The target is tubulin-specific chaperone A from Coemansia.

Target sequence: MAASLQTPILKSLKIKTGAVKRLVREREVYILEVEQQRDRIDKLHQKEGIDDADIRKQNEVLEETLQMIPYMERRIREAMQDLENLVLAAKKDGAEVPELTDASDAVTAAKQALPDIRPVASK

Starting minibinder: MSREEMIREAKAYARYNKLQERRIMELKEKIAEADEESAEELEDVLEYMIEELESDQEDLAELLAEIAAQ

Backbone model:
């Protein structure tokens, strides 16, 4: 009986934990993609006969990729807050399951990955 | 939000939605090859991802309508 009452919460914890981890990883992929695109553009500037239109096109790709980083940070913040609220609610109900630890760890990792959420206590 | 900011946001939504569409297709392939127990768990994740994508697609459509109204 108790297990069946907690099954929706356990599923929600597992799914939302996975979502937060996935978003954090995707942000890191975009950061790497920006670095790779910057390198690609630098190499194009070194080539003989490079067309200015090719450079402009690659700079547009870079700008679009750069915009994904703040977008992903907003998505991470939303998902992380939602997960943190679920963790708090589950703890208030007395749940003591490994999924709570995994969820709490995912929230902590997300906070450390986001530059504007890392403790601004120094400020 | 300015028109320029709305357009940038719409591009980010569109790019992320395409990524999620691809991930959904990959998850469906993974489910097709999974054993019965794994498939049930992955189907719960798939349902969540589909619902979230549908919500994100509605958000994009709403944003595009706002842009067009200007």
């Amino acid at each position: 009986m108790a297990a069946s009452l907690q099954t929706p919460i356990l599923k929600s914890l597992k799914i939302k934990t996975g979502a937060v981890k996935r978003l954090v990883r995707e942000r890191e992929v975009y950061i790497l993609e920006v670095e790779q695109q910057r390198d690609r553009i630098d190499k194009l500037h070194q080539k003989e006969g490079i067309d200015d239109a090719d450079i402009r096109k690659q700079n547009e790709v870079l700008e679009e990729t750069l915009q994904m980083i703040p977008y992903m940070e907003r998505r991470i913040r939303e998902a992380m807050q939602d997960l943190e609220n679920l963790v708090l609610a589950a703890k208030k109900d007395g749940a003591e399951v490994p999924e709570l630890t995994d969820a709490s760890d995912a929230v902590t990792a997300a906070k450390q990955a986001l530059p504007d959420i890392r403790p601004v206590a120094s400020k | 939000m300015s028109r320029e900011e709305m357009i940038r946001e719409a591009k980010a939504y569109a790019r992320y939605n395409k990524l999620q569409e691809r991930r959904i297709m990959e998850l469906k392939e993974k489910i097709a090859e999974a054993d019965e127990e794994s498939a049930e768990e992955l189907e719960d994740v798939l349902e969540y991802m589909i619902e979230e994508l549908e919500s994100d697609q509605e958000d994009l459509a709403e944003l595009l309508a706002e842009i067009a109204a200007q």

All structures and outcomes here are computed predictions, with no binding measured.

What happens with p.Arg23Glu? In the binder's first helix, Arg23 forms a salt bridge with target Glu26 and rests against the like-charged Arg22.

Result: Predicted affinity increases, and this mutant becomes the running best. Glu23 pairs with target Arg25, though it sits near Glu26. The new bridge and relief from Arg22 probably outweigh that repulsion.

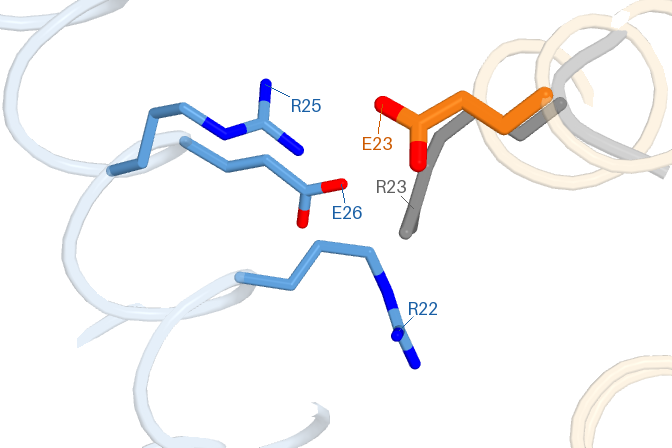
The p.Arg23Glu edit, old side chain gray and new orange, with target Arg22, Arg25 and Glu26 in blue. In every panel, a dashed line is a polar contact in that particular model; the text follows the consensus of the predictions, so the two can differ.

How does p.Arg15Asp + p.Glu23Arg + p.Asp56Tyr fare? The old residues form salt bridges with target Glu33, Arg25 and Arg75 respectively, and Arg15 also touches target Tyr30 and Met68.

Result: Predicted affinity decreases sharply. The binder docks differently, with Asp15 unpartnered, Arg23 bridging to target Glu33 and Tyr56 against target Arg22. Disrupting several charge pairs may undo the original alignment.

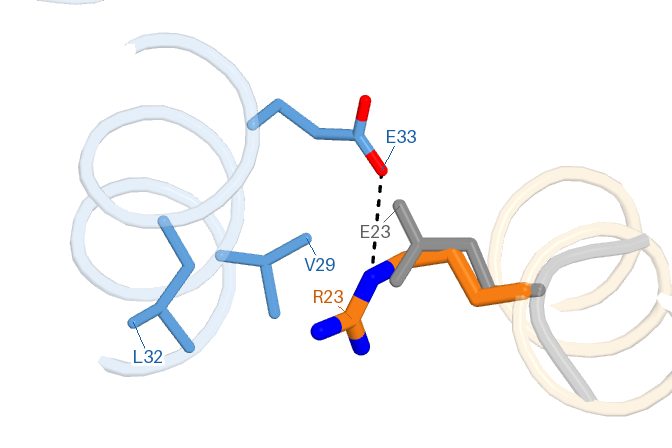
The p.Glu23Arg edit near target Val29, Leu32 and Glu33, with the old binder overlaid on the new pose.

What about p.Glu9Asp + p.Arg15Met + p.Gln20Asn? Along the first helix, Glu9 pairs with target Arg74 and Arg15 with target Glu33, while Gln20 hydrogen-bonds to target Glu26.

Result: The trio is predicted to destabilize the complex greatly. Asp9 keeps its bridge, but Met15 retains only target Met68, and the shorter Asn20 hardly reaches its partner. The lost polar contacts are plausible causes.

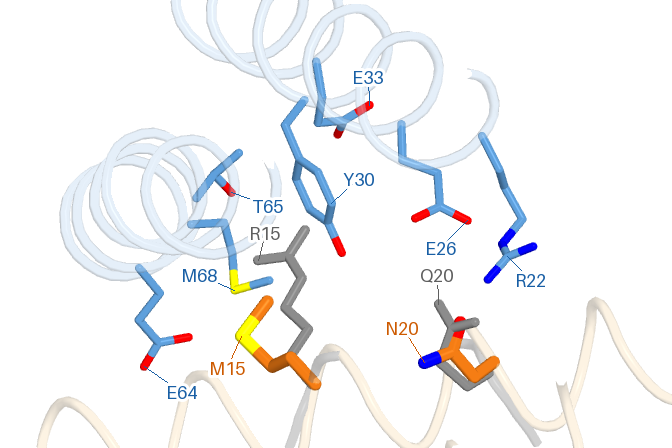
The p.Arg15Met + p.Gln20Asn edits, with target residues including Glu26, Tyr30, Glu33 and Met68.

What does p.Glu9Arg + p.Gln20Glu + p.Tyr48Trp do? Glu9 and Gln20 engage target Arg74 and Glu26, while Tyr48, on the second helix, lies against target Ile15 and Ala19.

Result: There is a large decrease in predicted affinity. Trp48 keeps both contacts and adds target Arg22, but Arg9 and Glu20 lose their partners, probably because each now faces a like charge.

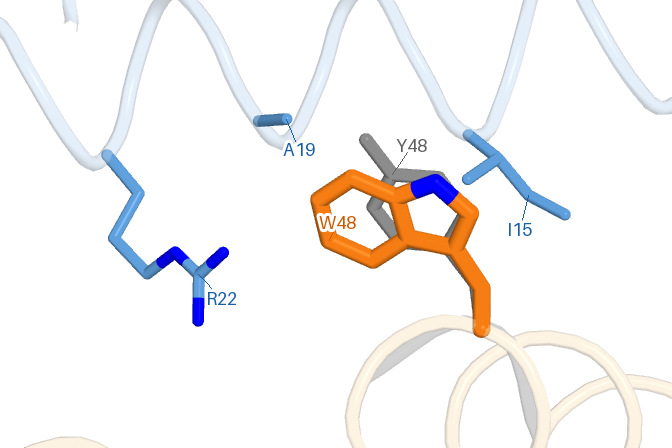
The p.Tyr48Trp edit beside target Ile15, Ala19 and Arg22.

What comes of p.Ala12Ser? Binder Ala12 nestles against target Met68 and Tyr71.

Result: Predicted affinity decreases steeply. No reliable docking emerges, so the new contacts are unknown. A hydroxyl may be costly to bury against these largely nonpolar neighbours.

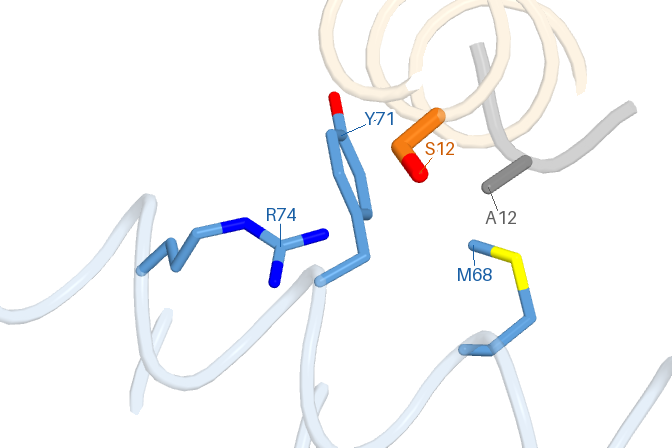
The p.Ala12Ser edit with target Met68, Tyr71 and Arg74.

How about p.Tyr16Met, one helical turn along? Binder Tyr16 touches target Leu23, Tyr71, Met72 and Arg75.

Result: This edit is predicted to destabilize the complex severely. Met16 holds only target Tyr71 and Met72, suggesting that a slender chain cannot fill the ring's space.

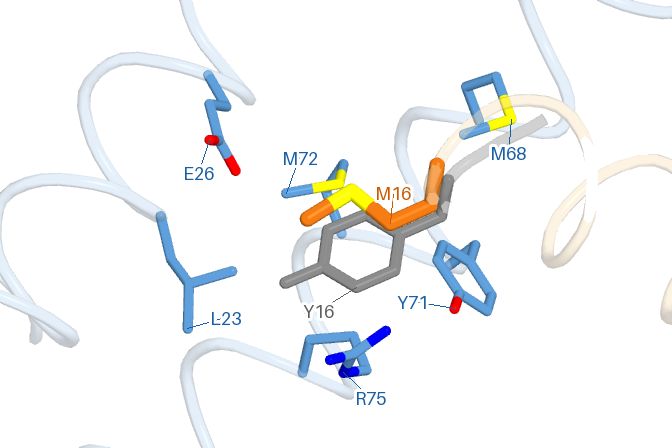
The p.Tyr16Met edit among target residues including Leu23, Tyr71, Met72 and Arg75.

What is the effect of p.Ser2Thr? Binder Ser2 lies in a loop, without lasting target contact.

Result: Predicted affinity is essentially unchanged, and the edit is dropped. Thr2 likewise stays clear of the target.

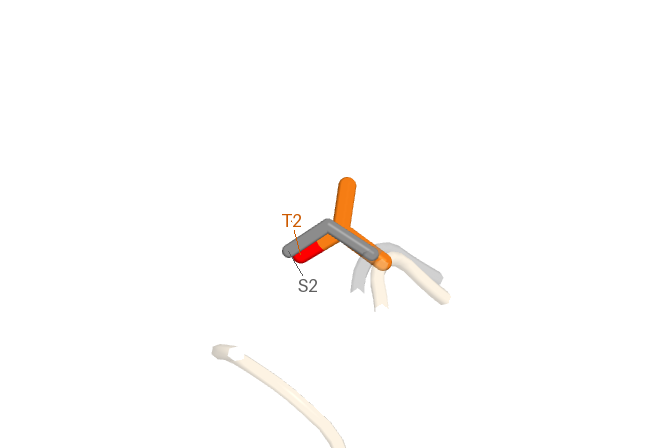
The p.Ser2Thr edit, with no target residue close enough to draw.

What follows from p.Tyr48Phe? It removes the hydroxyl from the binder ring covering target Ile15 and Ala19.

Result: Predicted affinity holds about level, so the running best keeps Tyr48. Phe48 covers the same residues, implying that the hydroxyl is dispensable.

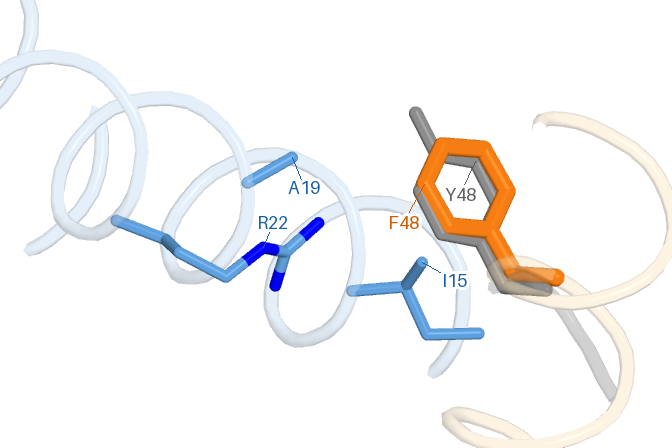
The p.Tyr48Phe edit beside target Ile15, Ala19 and Arg22.

How does p.Arg8Pro fare? Arg8, in the binder's first helix, leans on target Gln67.

Result: Predicted affinity decreases greatly. Pro8 only grazes that residue and, lacking a backbone amide hydrogen, probably disturbs the helix too.

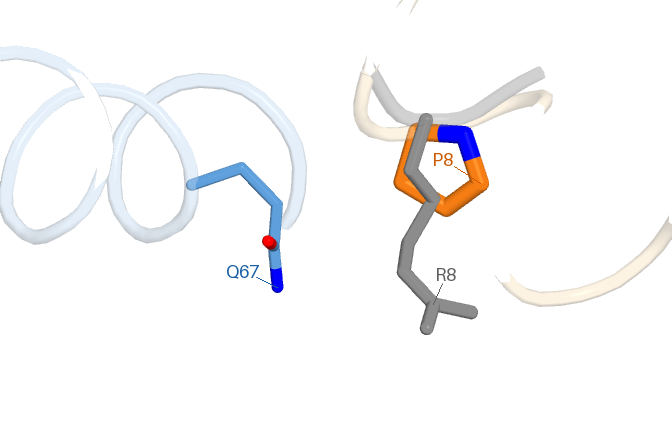
The p.Arg8Pro edit next to target Gln67.

What happens with p.Ala12Glu + p.Glu23Tyr + p.Tyr48Trp? These binder positions meet the target at Met68 and Tyr71, at Arg25, and at Ile15 and Ala19, respectively.

Result: The combination is predicted to destabilize the complex strongly. The binder repositions: Glu12 bridges to target Arg22 and Arg75, Tyr23 meets target Val29 and Tyr30, and Trp48 meets target Arg25. A charge at position 12 may drive the move, though no edit is isolated.

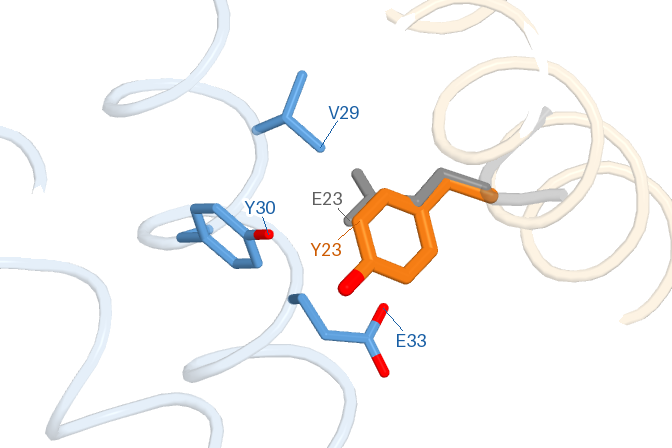
The p.Glu23Tyr edit near target Val29, Tyr30 and Glu33, with the old binder overlaid on the new pose.

What about p.Asp35Pro? Asp35 sits in the loop between the binder's helices, with no regular target partner.

Result: Predicted affinity stays much the same, and Asp35 remains. Pro35 finds no partner either, and the loop presumably accommodates its rigid backbone.

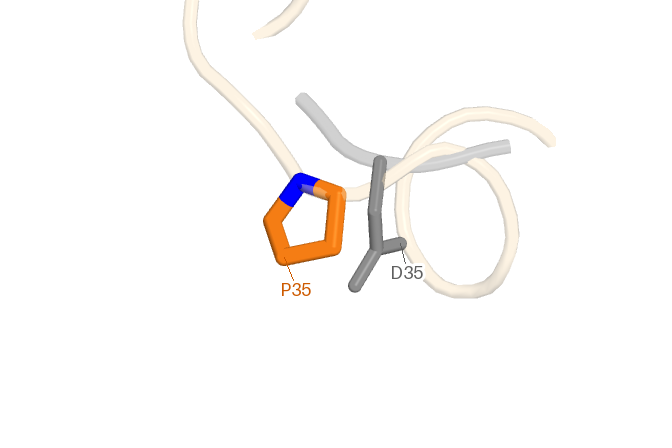
The p.Asp35Pro edit, with no target residue within drawing range.

What does p.Ala12Tyr do? It replaces the binder's methyl group against target Met68 and Tyr71 with an aromatic side chain.

Result: Predicted affinity decreases. Tyr12 keeps both neighbours and adds target Gln67, which binder Arg8 loses. The ring may crowd the site, although its bulk seems less costly than serine's polarity.

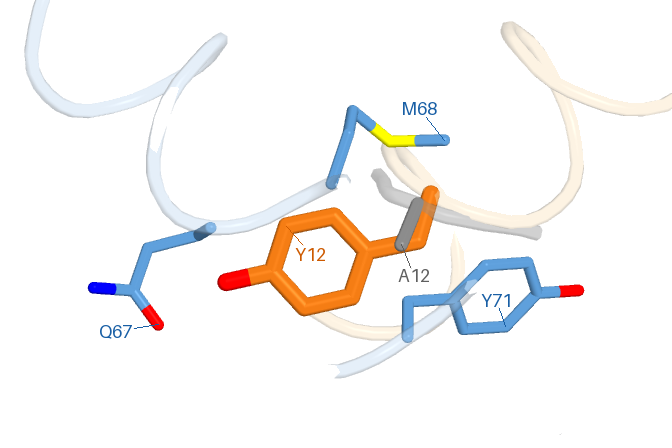
The p.Ala12Tyr edit against target Gln67, Met68 and Tyr71.

What comes of p.Gln20His? Binder Gln20 makes a hydrogen bond to target Glu26.

Result: The swap is predicted to destabilize the complex substantially. His20 loses that bond and merely brushes target Arg22. Its stiffer ring probably cannot place a donor where glutamine does.

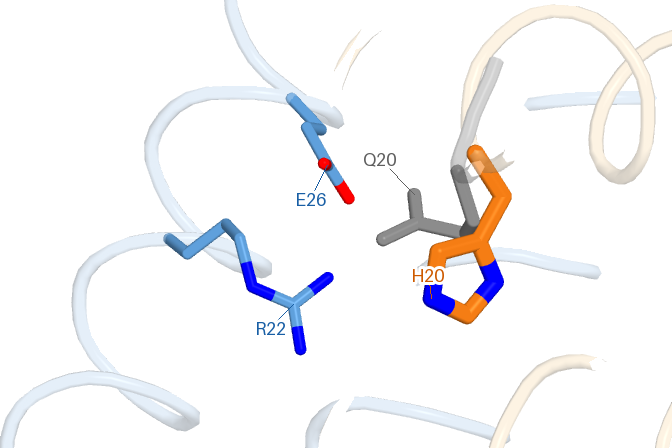
The p.Gln20His edit with target Arg22 and Glu26.

How about p.Lys18Arg + p.Tyr48Phe + p.Met49Arg? Binder Lys18 has no lasting target contact, Tyr48 covers target Ile15 and Ala19, and Met49 rests on target Arg22.

Result: Together they are predicted to stabilize the complex, and all three join Glu23 in the running best. Arg18 stays free, while Phe48 and Arg49 keep the old contacts, the latter despite matching charges. Elsewhere, binder Arg8 and Lys11 reach target Glu64 and binder Tyr13 gains target Met68, but Glu9 loses its bridge to target Arg74. These contacts do not clearly explain the gain. Since Phe48 alone is neutral, one or both arginines may contribute.

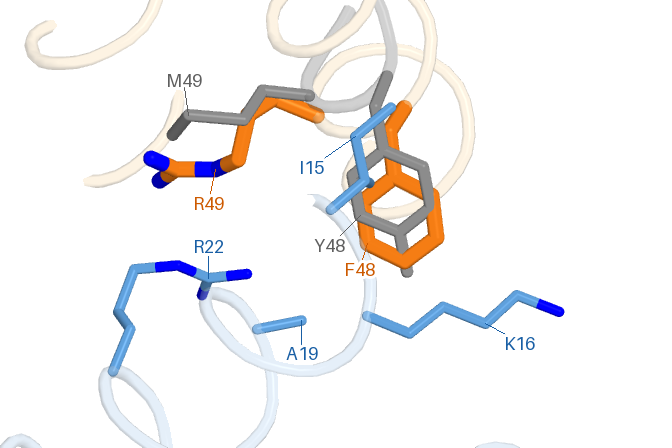
The p.Tyr48Phe + p.Met49Arg edits beside target Ile15, Lys16, Ala19 and Arg22.

What does p.Ala12Ser do in this background? Binder Ala12 now sits against target Met68 alone.

Result: Predicted affinity again decreases sharply. The binder cannot be placed with confidence, consistent with this site still preferring a nonpolar group.

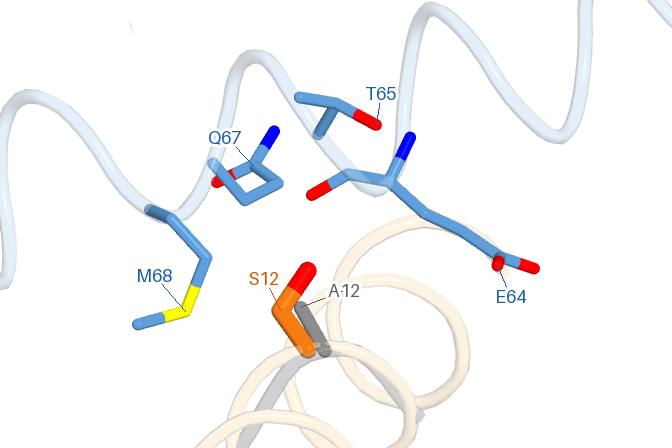
The p.Ala12Ser mutant overlaid on the earlier pose, with target Glu64, Thr65, Gln67 and Met68.

What is the effect of p.Arg49Val? Binder Arg49 lies against target Arg22, positive beside positive.

Result: A large decrease in predicted affinity follows. Val49 scarcely reaches that arginine, and the first helix loses its contacts with target Glu64 while regaining the bridge to Arg74. Because methionine and arginine both make the contact, length may matter more here than avoiding like charges.

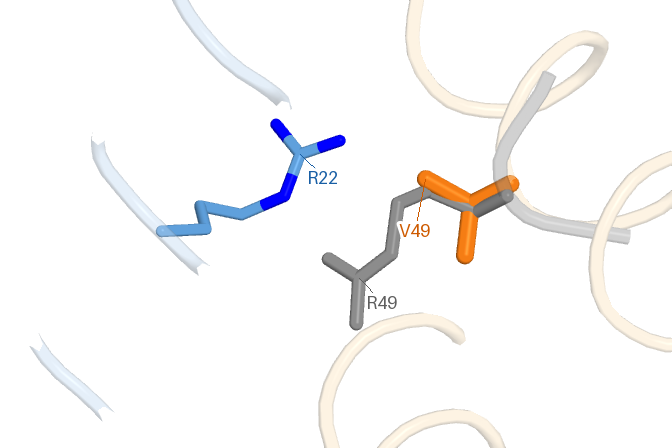
The p.Arg49Val edit next to target Arg22.

How does p.Asn17Ile + p.Glu36Gly + p.Asp59Thr fare? Of these binder residues, only Asp59 consistently engages the target, hydrogen-bonding to Tyr71 and bridging to Arg74.

Result: The set is predicted to destabilize the complex severely, leaving no dependable arrangement. Losing the Asp59 carboxylate is a likely contributor, though glycine could also fray the second helix.

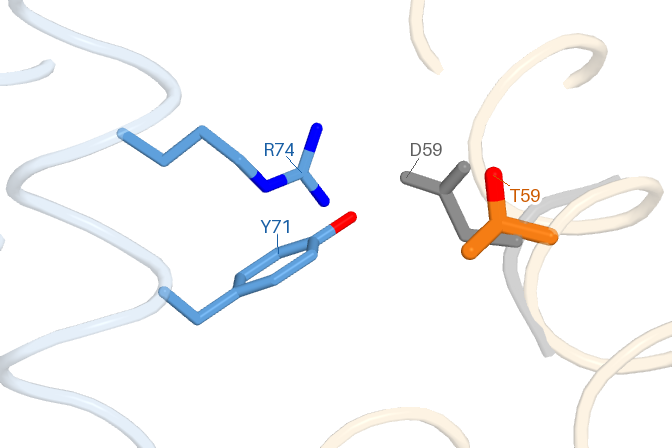
The p.Asp59Thr edit overlaid on the earlier pose, with target Tyr71 and Arg74.

What follows from p.Asp56Ser? On the binder's second helix, Asp56 hydrogen-bonds to target Tyr71 and pairs with target Arg75.

Result: Predicted affinity decreases steeply, and the binder's placement becomes uncertain. Serine is shorter and uncharged, so it probably cannot sustain both interactions.

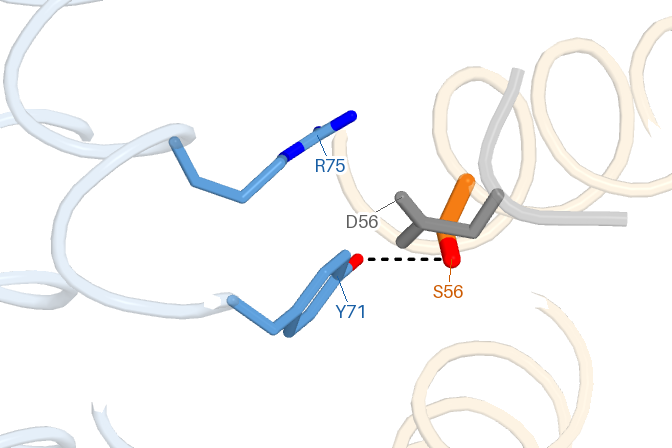
The p.Asp56Ser edit with target Tyr71 and Arg75.

What happens with p.Phe48Val + p.Arg49Asp + p.Glu52Lys? Binder Phe48 covers target Ile15 and Ala19, while binder Arg49 touches target Arg22 and Glu52 forms a salt bridge with it.

Result: These edits are predicted to destabilize the complex greatly. No convincing docking remains. Shorter side chains and the charge reversal at 52 could all contribute, but their effects cannot be separated.

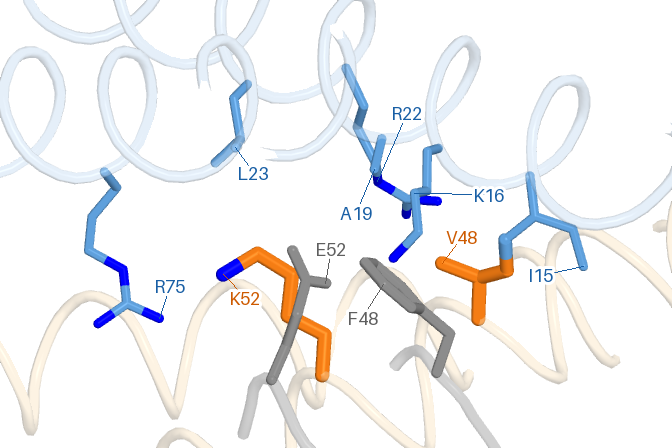
The p.Glu52Lys + p.Phe48Val edits, with target residues including Ile15, Ala19, Arg22 and Leu23.

The overall best carries p.Lys18Arg + p.Arg23Glu + p.Tyr48Phe + p.Met49Arg, with a confidently modelled interface and far higher predicted affinity than the start.

Final minibinder: MSREEMIREAKAYARYNRLQEREIMELKEKIAEADEESAEELEDVLEFRIEELESDQEDLAELLAEIAAQ

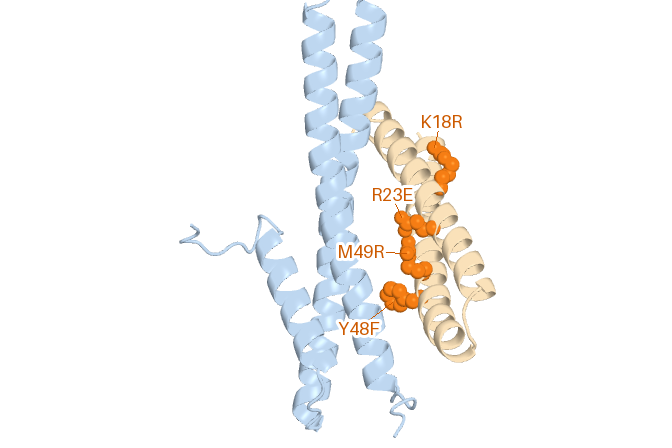
The whole final complex, target pale blue and binder pale orange, with side chains that differ from the start as orange spheres.

The predictions favor a first helix with small, nonpolar Ala12 against target Met68 and aromatic Tyr16 against target Tyr71 and Met72. Glutamine is preferred at 20, and glutamate over arginine at 23. On the second helix, they favor phenylalanine or tyrosine at 48 over target Ile15 and Ala19, and a long side chain at 49 reaching target Arg22.

Salt bridges surround this packing. The best supported joins binder Asp56 to target Arg75. Binder Arg15, Glu52 and Asp59 pair with target Glu33, Arg22 and Arg74 respectively and also look worth keeping, though they are edited only in combinations. The predictions argue against polarity or bulk at 12, losing the ring at 16, shortening 49 or 56, and proline within the first helix, while the edits tried in the binder's loops make little difference.